# Mutations in a nanobody against adenosylcobinamide kinase

Target, adenosylcobinamide kinase from Bacilli: MQVIIGGAYNGKRKFVKEKLLNNSSTNIHFFEGEIPTSNMFSKEEIIVIGNFEKIILQNVHLEEEFIAEEVFHLIKKLNQQAQVICICTDIGRGVVPLLKEERKLRDTCGRLYQKLFSESESVIRVWYGIPQILKGEVL

Starting nanobody, numbered sequentially rather than by an antibody scheme: QLQLVESGGGLVQAGGSLRLSCTASGSTVAMGWFRQGPGKEREFVASIRVDDGSTYYVDSVKGRFTISRDNAKNTLYLQMNSLKSEDTAVYYCAALYNRSNGLRSHWGKGTRVTVSS

Predicted starting complex, target first:
Amino acid sequence: MQVIIGGAYNGKRKFVKEKLLNNSSTNIHFFEGEIPTSNMFSKEEIIVIGNFEKIILQNVHLEEEFIAEEVFHLIKKLNQQAQVICICTDIGRGVVPLLKEERKLRDTCGRLYQKLFSESESVIRVWYGIPQILKGEVL
Amino acid sequence: QLQLVESGGGLVQAGGSLRLSCTASGSTVAMGWFRQGPGKEREFVASIRVDDGSTYYVDSVKGRFTISRDNAKNTLYLQMNSLKSEDTAVYYCAALYNRSNGLRSHWGKGTRVTVSS
């Protein structure tokens, strides 16, 4: 499993598309704010999942660790069937949001991202189109 | 649409036991119990993951409460033993489920548990 992380509009999706489309694109599937069922794919396929904040926000009324753990489990199951790439939006540190839902979203994303980073063989940060390897090797 | 139906609440003396049930109308990814005591916010109690049976409990109920699920009936159970007055609450069944590739949550209407001293 691989993780691409960066702030909004830092070129994460463009970076992934350019790296993958140098190979055949027939085995690449993109999902935004959704997690496909694990029985739909084979190991030859690449599944790109982004917009985890949408998934979490739709379930923000549940306990943060519960959401993070169950989302992580679904991604792990999918990664047993196919090659998964996660595009994570870095929700900045420092200023604590005033709204309760925004604080829960930030906390839950942080919990989920820690689980994804620990499980992944590669973590790449993209900053204004510039990739930086945080863990593992270049895609 | 997913429906959750709780039952098994009631009045019980401290030290007693109750078993809560929750039947889901469809497939779920995970199920759990939350509770809301008088004047308090809703809090997590226990959960079970459907595909591997993994369970999680809040510390205050470990060793006293047991969550389980009957896969054939889509029914979640909470066995509550050694009940204390602080366990008095409305208990809500909750489910996490996949709908058209979207992950969604749903709450039951709740069942009242009252523990008398």

Every structure and outcome here came from computational prediction, with nothing measured in a laboratory.

## Asn98→Phe, Arg99→Asp and Ser105→Asp

Introducing Asn98→Phe, Arg99→Asp and Ser105→Asp was predicted to lower binding sharply relative to the template, the best design so far and here the starting nanobody. Binder Ser105 had hydrogen-bonded to target Asn59 and rested against Leu62. Binder Asn98 had only grazed the target, and Arg99 had made no lasting contact. The variant could not be placed reliably, and the template was kept.

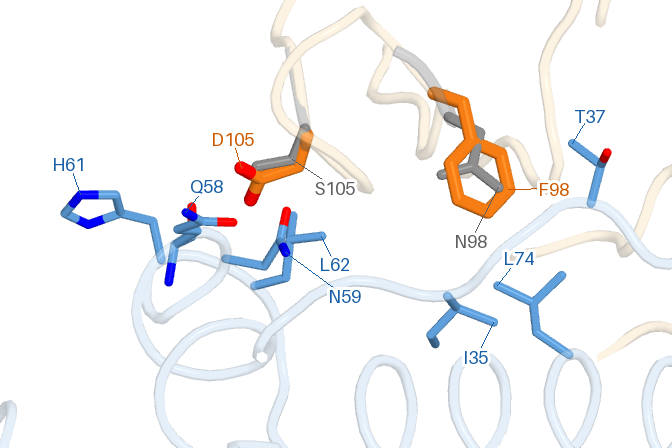
Ser105→Asp and Asn98→Phe overlaid on the template's pose (old side chains gray, new orange), with target Ile35, Thr37, Asn59 and Leu62 in blue. Only one of the repeated predictions is pictured each time, with dashes for its possible hydrogen bonds; the text goes by what most predictions agree on, which may be fewer bonds.

## Ser47→Asp

For Ser47→Asp, the predicted consequence was much weaker binding. The binder's serine had lain against target Phe66, whereas the aspartate variant gave no credible complex. A carboxylate may be poorly tolerated beside an aromatic ring and near the target's acidic Glu70.

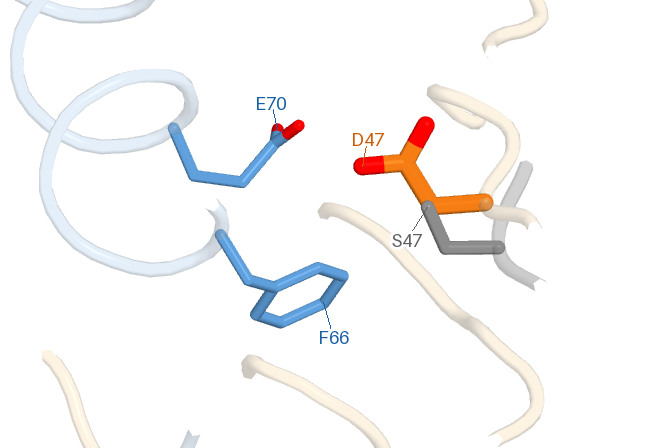
Ser47→Asp beside target Phe66 and Glu70.

## Asp51→Glu, Asp52→Leu and Asn101→Met

In short, Asp51→Glu, Asp52→Leu and Asn101→Met gave far worse predicted binding. Binder Asp51 had formed a hydrogen bond with target His73 and a salt bridge with Lys77, while binder Asn101 had paired its backbone with that of target Ile35. The longer glutamate might have misplaced its charge, but with three mutations and no dependable structure, the cause remained open.

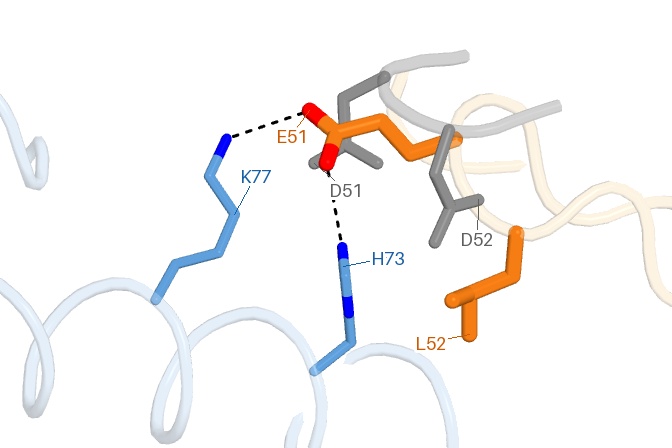
Asp51→Glu and Asp52→Leu near target His73 and Lys77.

## Ser100→Gly, Arg104→Leu and Ser105→Asp

Introducing Ser100→Gly, Arg104→Leu and Ser105→Asp greatly lowered predicted binding. Binder Arg104 had hydrogen-bonded to target Gln58, which a leucine side chain cannot do, and Ser105→Asp again brought a charge to the site beside target Asn59 and Leu62. Either might have contributed, although the new complex was too uncertain to interpret.

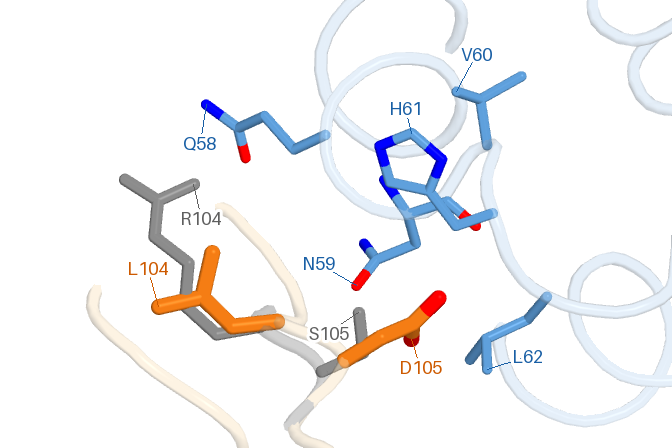
Ser105→Asp and Arg104→Leu overlaid on the template's pose, near target Gln58, Asn59 and Leu62.

## Tyr97→Asp and Ser105→Asn

With Tyr97→Asp and Ser105→Asn, computed binding worsened severely, and no reliable arrangement emerged. Even a neutral replacement for binder Ser105 may have disturbed its hydrogen bonds to target Asn59. Binder Tyr97 had lacked a steady target contact, but it could have supported the shape of its loop.

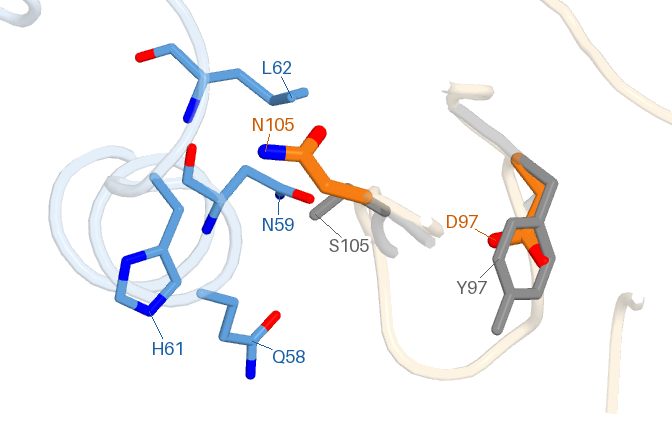
Ser105→Asn and Tyr97→Asp overlaid on the template's pose, near target Asn59, His61 and Leu62.

## Ala30→Asn, Ser47→Tyr and Asp51→Glu

The verdict on Ala30→Asn, Ser47→Tyr and Asp51→Glu was much poorer predicted binding. Binder Ala30 and Ser47 had both sat against target Phe66, and binder Asp51 had held target His73 and Lys77. All three replacements were larger, which suggested crowding, but there was no trustworthy structure to confirm it.

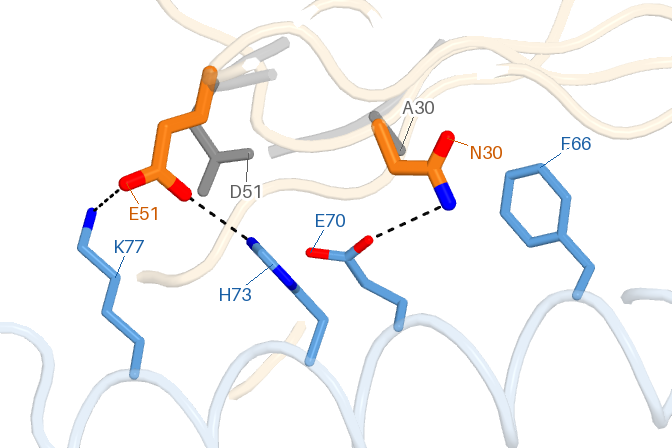
Asp51→Glu and Ala30→Asn with target Phe66, Glu70, His73 and Lys77.

## Arg49→Lys and Asn101→Asp

Introducing Arg49→Lys and Asn101→Asp was predicted to weaken binding greatly, leaving the nanobody's position unresolved. Binder Arg49 had formed salt bridges with target Glu69 and Glu70. Lysine keeps the charge but lacks the broad guanidinium group that can span two carboxylates. Binder Asp101 may also have been repelled by target Glu34.

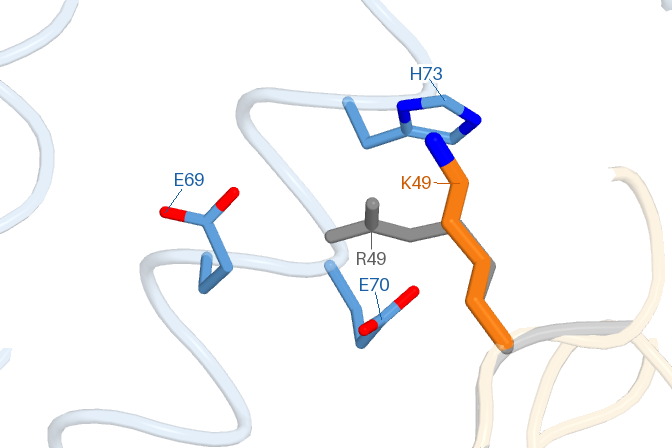
Arg49→Lys overlaid on the template's pose, with target Glu69, Glu70 and His73.

## Ser54→Val and Ser100→Gly

For Ser54→Val and Ser100→Gly, the predicted consequence was improved binding, and this design became the template. Binder Ser100 had brushed target Glu34, but neither new residue made a steady contact. Elsewhere, binder Tyr56 gained a hydrogen bond to target Glu69 and binder Leu96 reached target Ile67, while binder Val29 left target Leu74. The benefit was presumably indirect, since contacts at the mutated positions did not explain it.

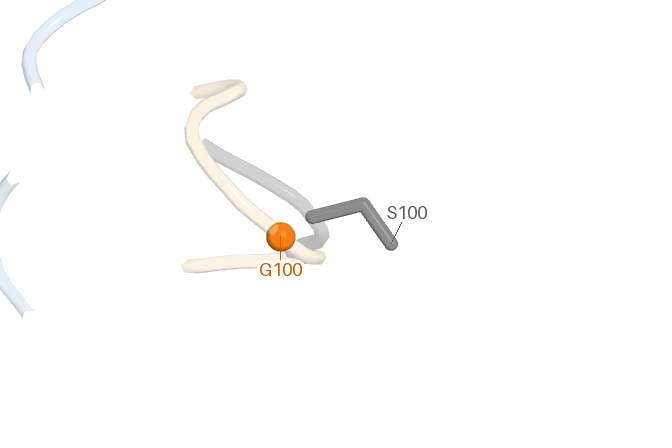
Ser100→Gly, with no target residue near enough to be drawn.

## Gly102→Ser

In brief, Gly102→Ser gave better predicted binding and was carried into the template. The glycine had made no lasting contact, whereas the serine lightly touched target Gln58, and binder Val29 regained target Leu74. Serine restricts the backbone more than glycine does, so it may have steadied the loop.

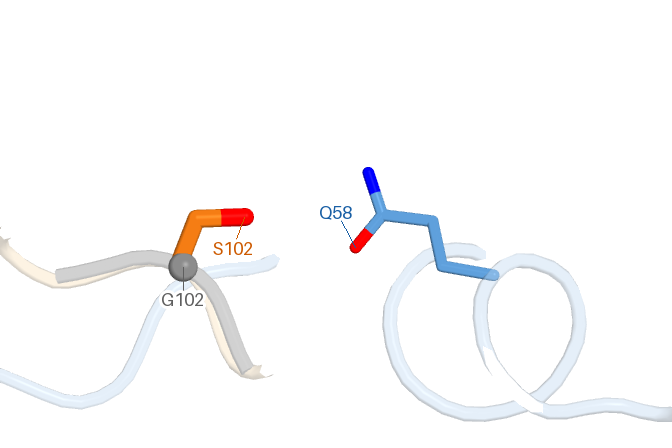
Gly102→Ser beside target Gln58.

## Asn101→Glu

Introducing Asn101→Glu lowered predicted binding, so the template stood. The glutamate kept the backbone hydrogen bond to target Ile35 and the contacts with Glu34 and Pro36, but lost the asparagine's packing against Ile35. That loss, or a negative charge beside target Glu34, plausibly accounted for the decline.

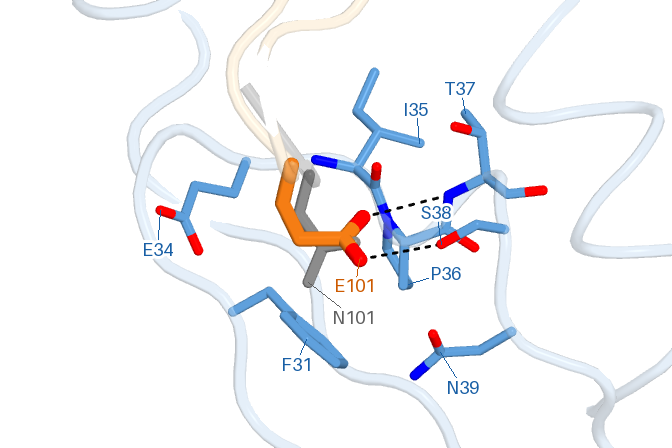
Asn101→Glu among target Phe31, Glu34, Ile35, Pro36 and Asn39.

## Ala30→Leu

With Ala30→Leu, modelled binding became far worse. Leucine met target Phe66 and Glu70 as alanine had, but the surrounding contacts shifted. Binder Val29 moved from target Leu74 to Glu70, binder Phe34 and Phe44 reached target Phe66, and binder Arg49 stopped packing against target Glu70. The extra bulk seemed to have unsettled a close fit.

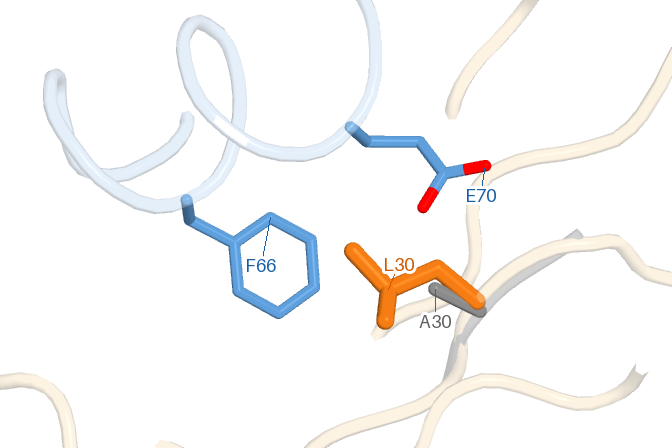
Ala30→Leu with target Phe66 and Glu70.

## Ser47→Trp and Leu96→Tyr

The verdict on Ser47→Trp and Leu96→Tyr was a steep fall in predicted binding. Binder Leu96 had nestled among target Asn59, Leu62, Phe66 and Glu70, and binder Ser47 had also touched that phenylalanine. No convincing complex was obtained, perhaps because these sites lacked room for one or both aromatic rings.

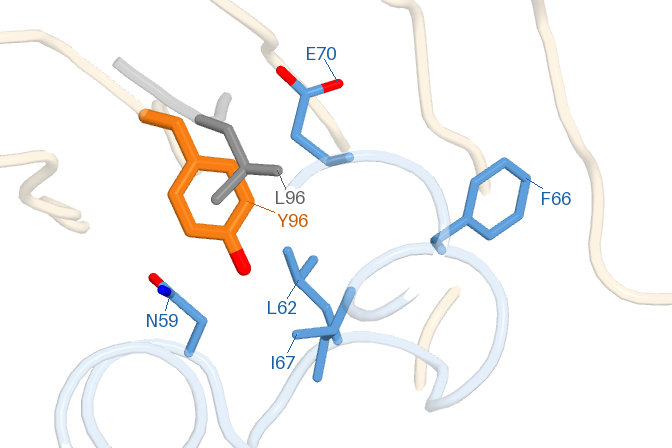
Leu96→Tyr among target Asn59, Leu62, Phe66, Ile67 and Glu70.

## Leu103→Gly and Arg104→Tyr

Introducing Leu103→Gly and Arg104→Tyr cut predicted binding drastically and left the docking uncertain. Binder Leu103 had made hydrophobic contacts with target Ile55 and Leu74, while binder Arg104 only skimmed target Gln58 and Asn59 in this template. Loss of the leucine side chain was therefore the likelier cause, although it was not tested alone.

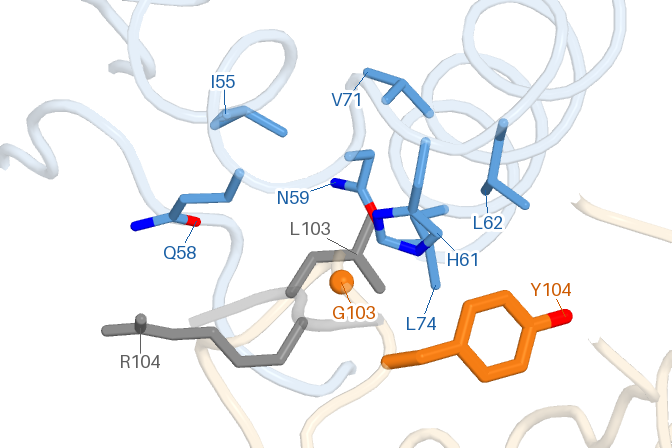
Leu103→Gly and Arg104→Tyr with target Ile55, Gln58, Asn59 and Leu74.

## Ser47→Ile

For Ser47→Ile, the predicted consequence was weaker binding. Isoleucine still touched target Phe66, but that ring gained binder Tyr56 as a partner and lost binder Leu96, and binder Ala30 parted from target Glu70. A hydrophobic group ordinarily suits an aromatic neighbour, so size was probably the difficulty.

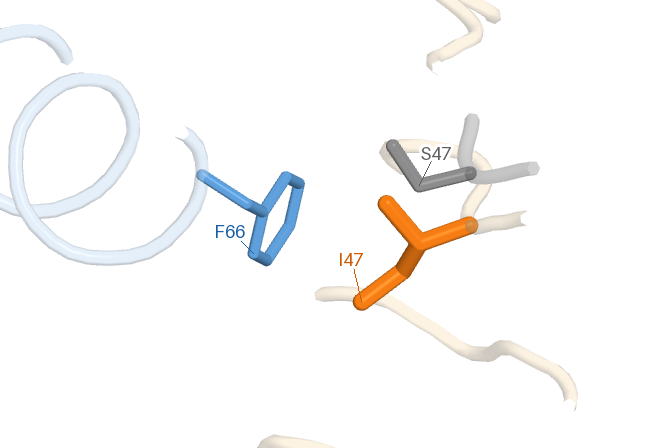
Ser47→Ile beside target Phe66.

## Tyr56→Asn, Asn98→Phe and Asn101→Tyr

In short, Tyr56→Asn, Asn98→Phe and Asn101→Tyr gave better predicted binding, and all three entered the template. Where binder Asn98 had contacted only target Thr37, Phe98 also reached target Ile35 and Leu74. Binder Tyr101 retained the asparagine's contacts, including the backbone hydrogen bond to target Ile35, and added packing against target Phe31 and Asn39 and a hydrogen bond to the latter.

Binder Ser102 also gained a hydrogen bond to target Gln58, while binder position 56 gave up its contact with target Glu69. The two new rings probably helped by covering more surface, although no single mutation could be credited.

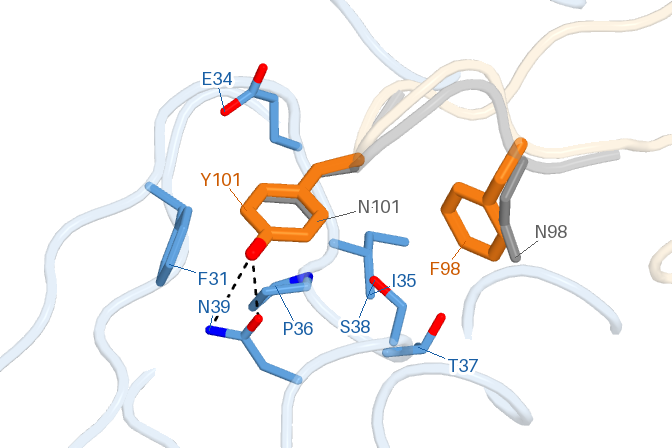
Asn101→Tyr and Asn98→Phe with target Phe31, Glu34, Ile35, Pro36, Thr37 and Asn39.

## Arg49→Tyr and Asp51→Leu

Introducing Arg49→Tyr and Asp51→Leu was predicted to lower binding severely. Binder Tyr49 still leaned on target His73, but binder Leu51 made no steady contact, and the salt bridges to target Glu69, Glu70 and Lys77 were gone. A new hydrogen bond from binder Asp52 to target His73 apparently could not replace this charge pairing.

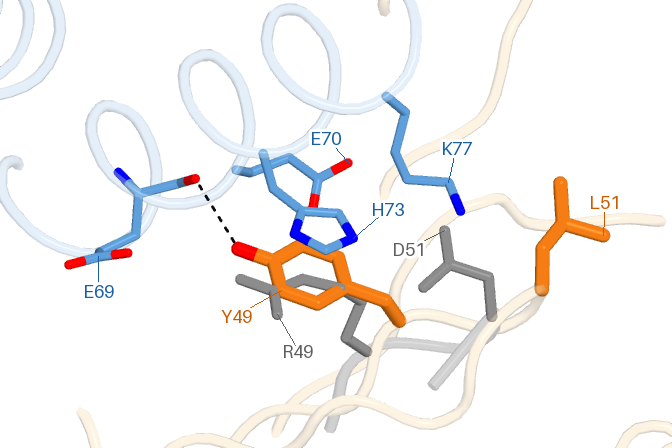
Arg49→Tyr and Asp51→Leu with target Glu69, Glu70, His73 and Lys77.

## Asp51→Thr and Arg104→His

With Asp51→Thr and Arg104→His, computed binding worsened, and the template was retained. Binder Thr51 only grazed target His73 and Lys77, without the aspartate's hydrogen bond or salt bridge. Binder position 104 made marginal contact both before and after, which pointed to the lost carboxylate as the more probable cause.

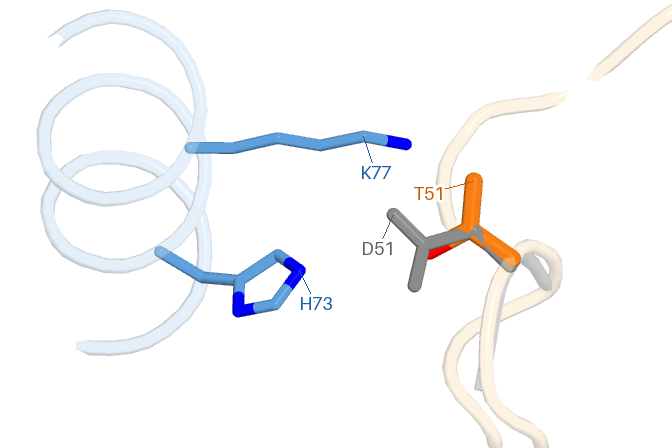
Asp51→Thr beside target His73 and Lys77.

## Ser54→Val, Tyr56→Asn, Asn98→Phe, Ser100→Gly, Asn101→Tyr and Gly102→Ser together

The best design overall carried these six mutations. It was predicted to bind far better than the starting nanobody, and its interface was modelled with confidence.

Final sequence: QLQLVESGGGLVQAGGSLRLSCTASGSTVAMGWFRQGPGKEREFVASIRVDDGVTNYVDSVKGRFTISRDNAKNTLYLQMNSLKSEDTAVYYCAALYFRGYSLRSHWGKGTRVTVSS

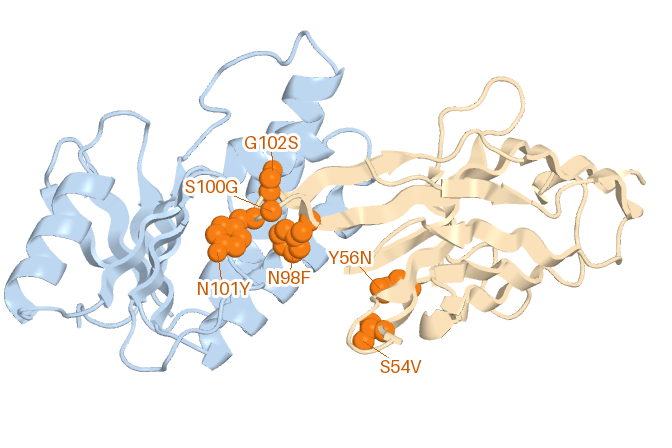
The whole final complex, with the target pale blue, the binder pale orange and side chains that differ from the start as orange spheres.

## What this target wants from a binder

Along the target's helical surface, the predictions favored matched charges: binder Arg49 opposite target Glu69 and Glu70, and binder Asp51 opposite target His73 and Lys77. Every design that altered either fared worse, even with conservative replacements, although neither was mutated alone. Beside target Phe66 they favored small, uncharged side chains, namely binder Ala30 and Ser47, a preference supported by single mutations.

In the binder's long loop, the favored designs kept Leu96 against target Leu62 and Phe66, binder Leu103 against target Ile55 and Leu74, and binder Ser105 hydrogen-bonded to target Asn59. Serine was preferred to glycine at binder position 102. The best design also laid aromatic rings from binder positions 98 and 101 over the target loop from Glu34 to Asn39. Both Phe98 and Gly100 had first appeared in poorly ranked designs containing Ser105→Asp, so a poor combination did not rule out each of its members.

The predictions disfavored bulk at binder positions 30 and 47 and acidic side chains at 47 and 101. On the weaker evidence of combined mutations, they also argued against enlarging Leu96, removing the side chain of Leu103 or replacing Ser105.